Our target is the C-terminal domain of SGF29, a subunit of the SAGA complex in Saccharomyces cerevisiae. The site is a patch of strands and surrounding loops, with several aromatic residues and many acidic ones.

Here is the target: PNAPILVGSEVAYKPRRGSADGEWIQCEVLKVVADGTRFEVRDPEPDELGNSGKVYKCNRKELLLIPPGFPTKNYPPGTKVLARYPETTTFYPAIVIGTKRDGTCRLRFDGEEEVDKETEVTRRLVLPSPTALAN

And here is our starting antibody Fv: VH: EVQLVQSGAEVKKPGSSVKVSCKASGGIDSVKYISWVRQAPGQGLEWMGGINRKKHKANYAQKFQGRVTITADESTSTAYMELSSLRSEDTAVYYCARMGFNDYTSNSWGQGTLVTVSS VL: NFMLTQPHSVSESPGKTVTISCTRSSGKIFKLWNYWYQQRPGSAPTTVIYRSFEKPSGVPDRFSGSIDSSSNSASLTISGLKTEDEADYYCQSFHIFSKRHVFGGGTKLTVL

Every structure and binding outcome we discuss is computed rather than measured. Numbering runs sequentially along each chain. Binder residues are marked VH or VL, and unmarked residues are the target's.

We begin in CDR-H3 with VH N102H. The asparagine rests against T88 and hydrogen-bonds to T89. Predicted binding is slightly stronger, and this mutant becomes the current lead. Histidine lies across T88, T89 and T90, so its ring probably covers these threonines more fully.

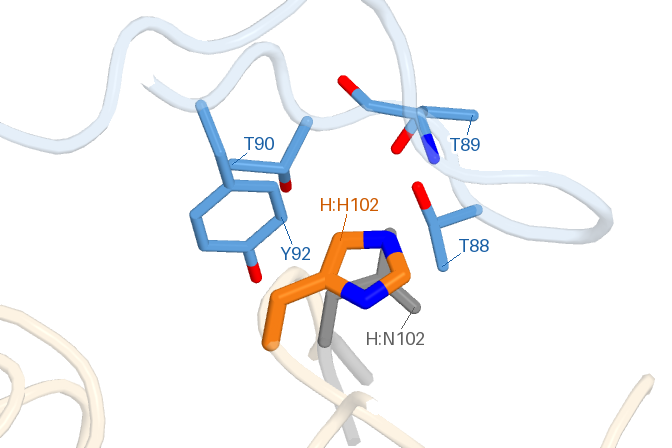
VH N102H, with the old side chain gray, the new one orange, and target residues T88, T89, T90 and Y92 blue. Throughout, dashed lines are the polar contacts of just the one model drawn; the text goes by what most predictions agree on, which may be fewer bonds.

Now take VL F30K, E54D and F97V. The first phenylalanine touches E23 and Y92, the glutamate pairs with K54, and the second phenylalanine sits among Y85, F109, G111 and E112. The modelled interaction gets much weaker. No reliable pose emerges, perhaps because two aromatic contact surfaces disappear together.

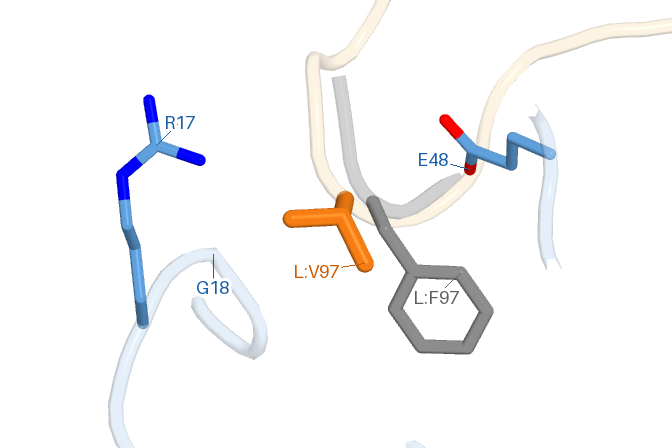
VL F97V near R17, G18 and E48, with the old binder overlaid on the new pose.

VH F101Q replaces a CDR-H3 phenylalanine that has no consistent target partner. This swap is expected to hurt. The binder's placement becomes uncertain, and the contacts don't tell us why.

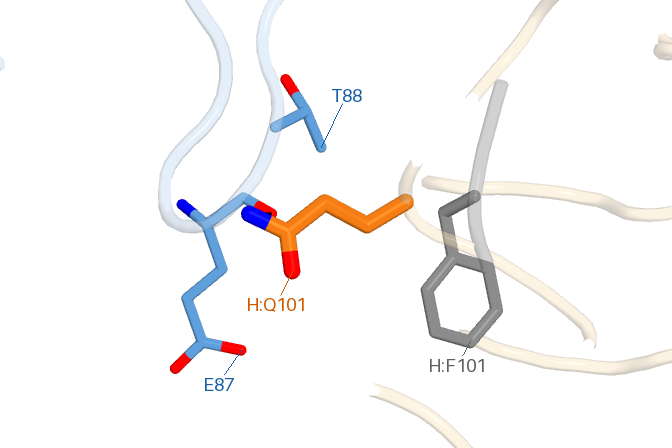
VH F101Q with E87 and T88.

The next mutant combines VL S26R, R51E, E54D and H95N. The serine has no regular partner, the arginine bonds to D43 and Y56, the glutamate pairs with K54, and the histidine touches E113. Predicted binding is about the same, so the current lead stays. In a shifted pose, VL E51 disengages, VL R26 reaches E113, and VL D54 pairs with R17. New contacts may offset the lost ones.

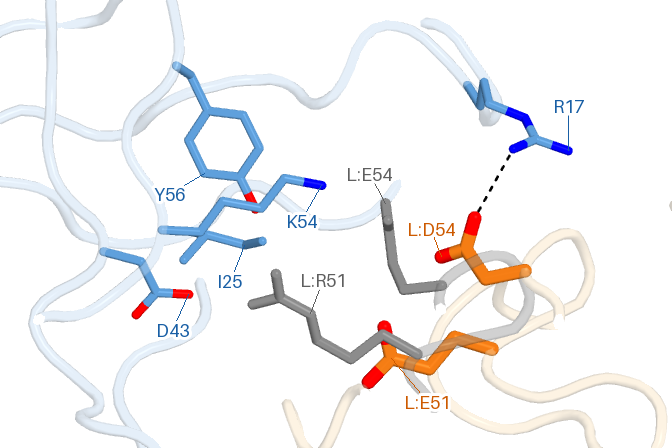
VL R51E and E54D with R17, D43, K54 and Y56.

Consider VH K57Y with VL L32F and S57N. The lysine forms a salt bridge to E87, the leucine lies against P15 and E23, and the serine makes no lasting contact. This mutant is far inferior by the score and has no dependable placement. Crowding at the leucine's position or the missing salt bridge could be responsible.

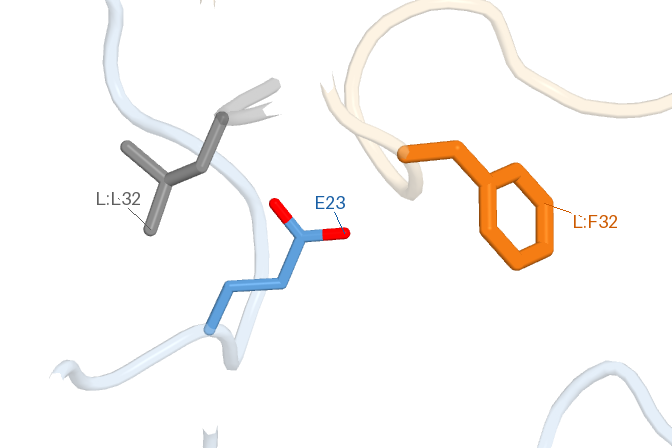
VL L32F beside E23, with the old binder overlaid on the new pose.

Then come VH S106N, VL F53E and VL K99N, where the old residues meet E48, R17 and E87 respectively. The modelled interaction holds roughly level, and the swaps are not kept. VH N106 hydrogen-bonds to E48, and the binder moves to make other bonds with E87 and T89. These may compensate for the fading R17 contact and the lysine's lost salt bridge.

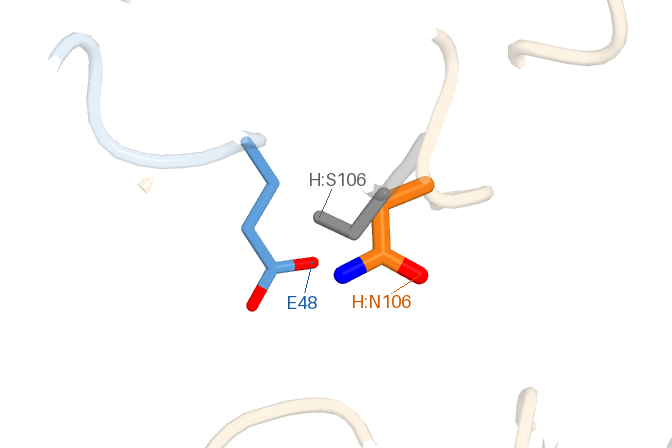
VH S106N beside E48.

VH S30L, K57E and T105E change all three VH loops. The serine touches P46, the lysine pairs with E87, and the threonine hydrogen-bonds to the backbone from P46 to E48. Together they are expected to help slightly, and all three enter the current lead. Leucine spans P46 and G50, which may supply the gain. The contacts offer little support for the glutamates: VH E57 faces the like charge of E87, and VH E105 has no steady partner.

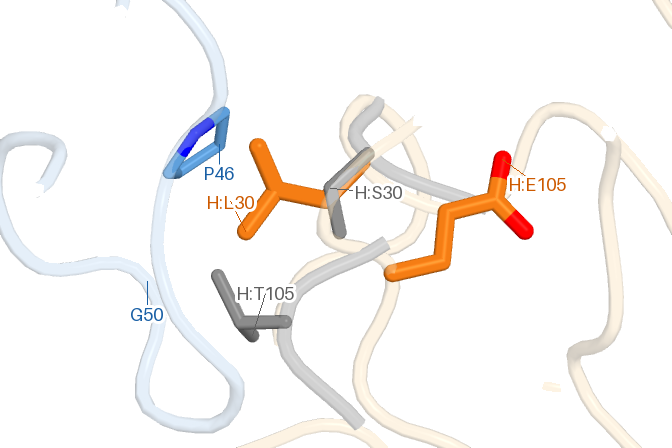
VH T105E and S30L with P46 and G50, the old binder overlaid on the new pose.

What about VH Y33E and Y104K with VL I96L? The first tyrosine grazes E87, the second rests on E45, and the isoleucine contacts Y85, T88 and Y92. By the score it is about a tie, and the current lead stands. VH K104 gains a salt bridge to D43 and a hydrogen bond to T89, but the pose moves and VL L96 misses T88, possibly cancelling the benefit.

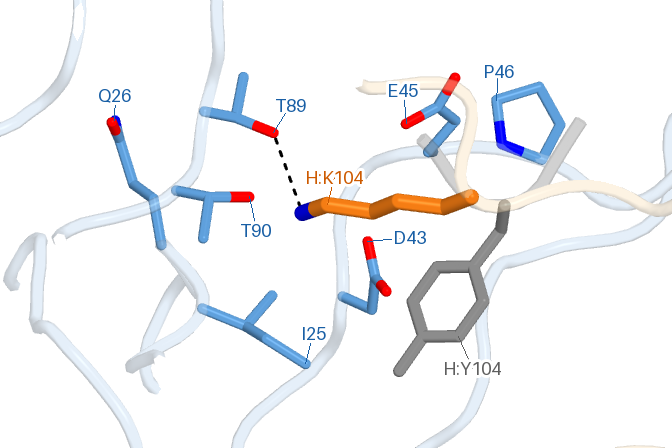
VH Y104K with I25, D43, E45 and T89.

Next we have VH F101Q and E105G with VL W33S and I96P. Neither VH residue has a regular partner. The tryptophan touches E23 and T90 and hydrogen-bonds to Y92, while the isoleucine lies against Y85, T88 and Y92. Predicted binding is far weaker, with no trustworthy pose. Proline may distort CDR-L3 and its hydrophobic contacts, although we cannot separate the four swaps.

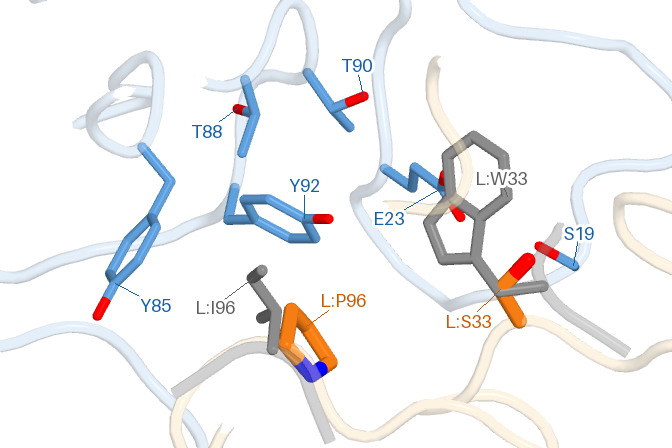
VL I96P and W33S with E23, Y85, T88, T90 and Y92.

Another mutant carries VL L32H, R51L, E54Y and H95K. The leucine touches P15, E23 and I25, the arginine and glutamate pair with D43 and K54 respectively, and the histidine meets G111 and E113. These swaps are expected to hurt badly. The binder cannot be placed with confidence, plausibly because two salt bridges and a nonpolar contact go at once.

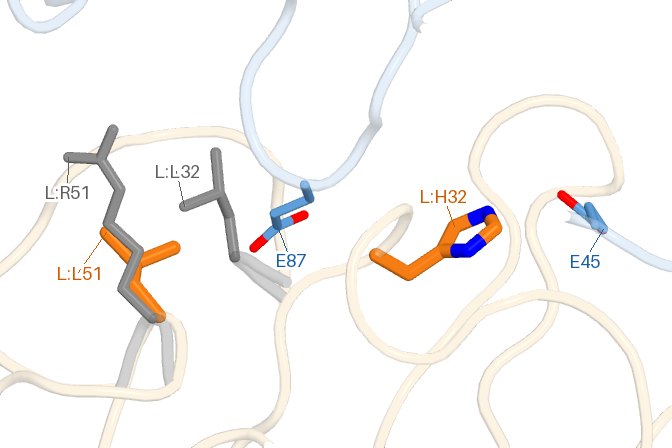
VL L32H and R51L with E45 and E87, the old binder overlaid on the new pose.

Turn to VH D29F, F101Q and D103N. The first two positions have no consistent contacts, and VH D103 sits near the like-charged E45. The modelled interaction gets much weaker, and the pose is unresolved. The contacts don't explain this, since removing that charge should, if anything, ease repulsion.

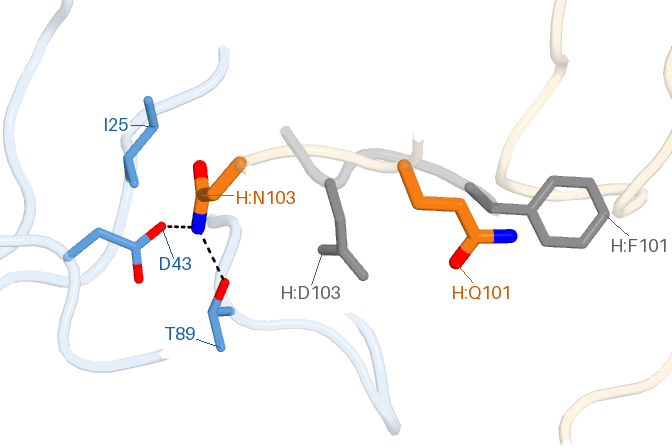
VH D103N and F101Q with I25, D43 and T89, the old binder overlaid on the new pose.

VH D29F and D103N appear again, now with VL K31L and W33S in CDR-L1. The lysine touches G18 and bonds through its backbone to E23, and the tryptophan meets E23, T90 and Y92. This mutant is superior by the score and becomes the current lead. VL L31 keeps the backbone bond and spreads over P15, R17 and G18, while the other new residues make no steady contact. Broader packing and less repulsion near E45 may both contribute, and the tryptophan appears dispensable here.

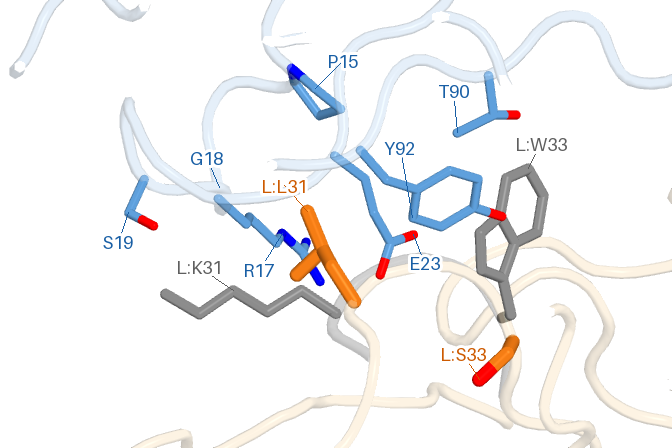
VL K31L and W33S with P15, R17, G18, E23 and Y92.

Now look at VL F30K, F53E and I96Y. The phenylalanines lean on E23 and R17 respectively, and the isoleucine sits against Y85, T88 and Y92. Predicted binding is much weaker. Without a reliable pose, we can only suggest that tyrosine is too bulky here, or that trading two rings for charges costs too much packing.

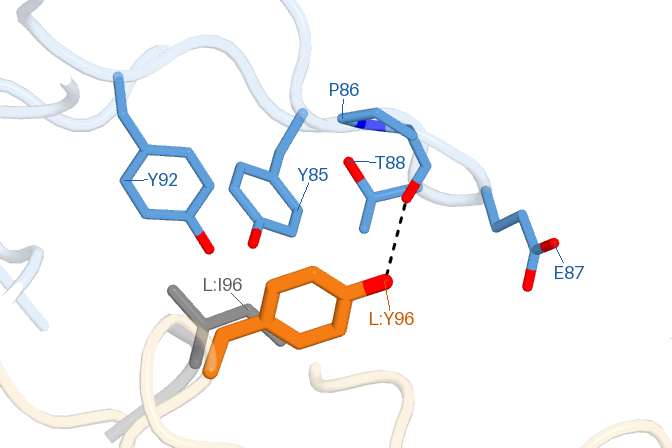
VL I96Y with Y85, E87, T88 and Y92.

Back in CDR-H3, VH G100D, F101Q and N107L replace three residues that lack steady target contacts. The modelled interaction gets stronger, and the current lead takes on all three. VH Q101 hydrogen-bonds to E45 and the backbone of P44, and VH L107 rests on E45, although VH D100 brings a like charge close by. VH H102 also gains hydrogen bonds to T89. The glutamine swap was unfavorable alone in an earlier lead, so its value probably depends on how its neighbors position the loop.

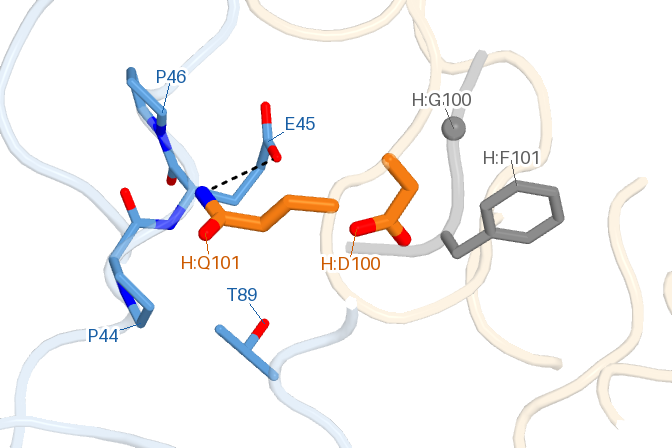
VH F101Q and G100D with P44, E45, P46 and T89, the old binder overlaid on the new pose.

VH L107K, VL L31Y and VL L32F replace three leucines. The first touches E45, the second R16 and the third P15, and both VL residues make backbone bonds to E23. The combination is expected to hurt greatly, and it yields no convincing pose. Larger rings may keep CDR-L1 from approaching closely enough for those bonds.

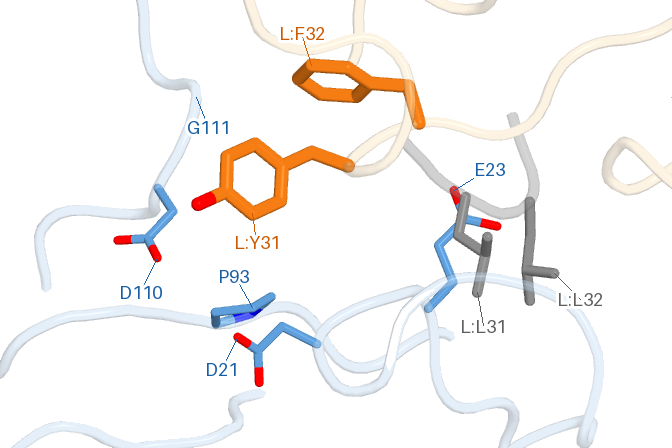
VL L31Y and L32F with D21, E23, P93 and D110, the old binder overlaid on the new pose.

Take VH K55N and L107N with VL F97Y. The lysine pairs with E87, the leucine touches E45, and the phenylalanine nestles among Y85, Y92, F109, G111 and E112. By the score, this mutant is far inferior. The pose changes, and tyrosine gains a hydrogen bond to the D110 backbone but leaves Y92. Both asparagines largely disengage, so the losses probably outweigh that new bond.

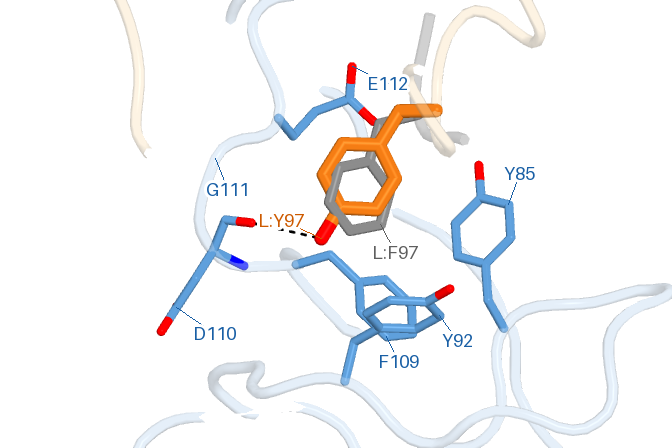
VL F97Y with Y85, Y92, F109, D110, G111 and E112.

The best design overall is therefore the lead that gained VH G100D, F101Q and N107L. It also carries VH D29F, S30L, K57E, N102H, D103N and T105E, plus VL K31L and W33S. Its predicted binding is far stronger than the starting design's, with moderate confidence in the interface.

Here is its sequence: VH: EVQLVQSGAEVKKPGSSVKVSCKASGGIFLVKYISWVRQAPGQGLEWMGGINRKKHEANYAQKFQGRVTITADESTSTAYMELSSLRSEDTAVYYCARMDQHNYESLSWGQGTLVTVSS VL: NFMLTQPHSVSESPGKTVTISCTRSSGKIFLLSNYWYQQRPGSAPTTVIYRSFEKPSGVPDRFSGSIDSSSNSASLTISGLKTEDEADYYCQSFHIFSKRHVFGGGTKLTVL

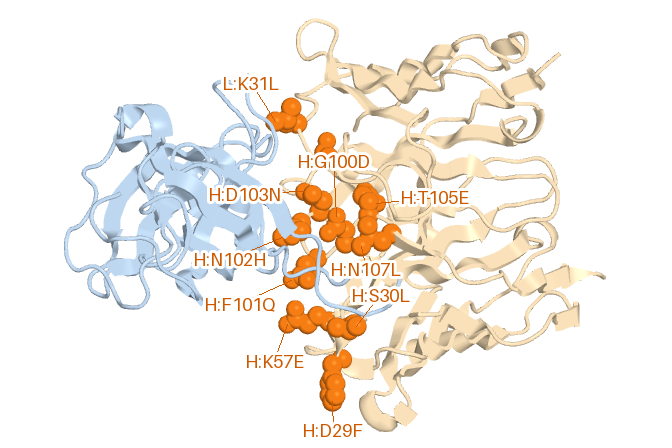
The final complex, with the target pale blue, the binder pale orange, and side chains that differ from the start as orange spheres.

So what does this target want? In CDR-H3, the predictions favor histidine at VH 102 against T89, the only gain traced to a single swap. They also favor a hydrogen-bonding glutamine at VH 101 beside P44 and E45, in company with VH D100 and L107. Leucines at VH 30, VL 31 and VL 32 suit the loops around P46 and P15, while hydrophobic VL I96 and F97 cover Y85 and Y92. The preferred model keeps complementary charges too, pairing VH K55 with E87, VL R51 with D43, and VL E54 with K54.

The predictions argue against rings at VL 32, lysine at VL 30, proline or tyrosine at VL 96, and replacing VL F97, though each warning comes from mutants with several swaps. Acidic as this site is, they give no consistent reward for added positive charge, and instead favor snug nonpolar contacts alongside well-placed hydrogen bonds.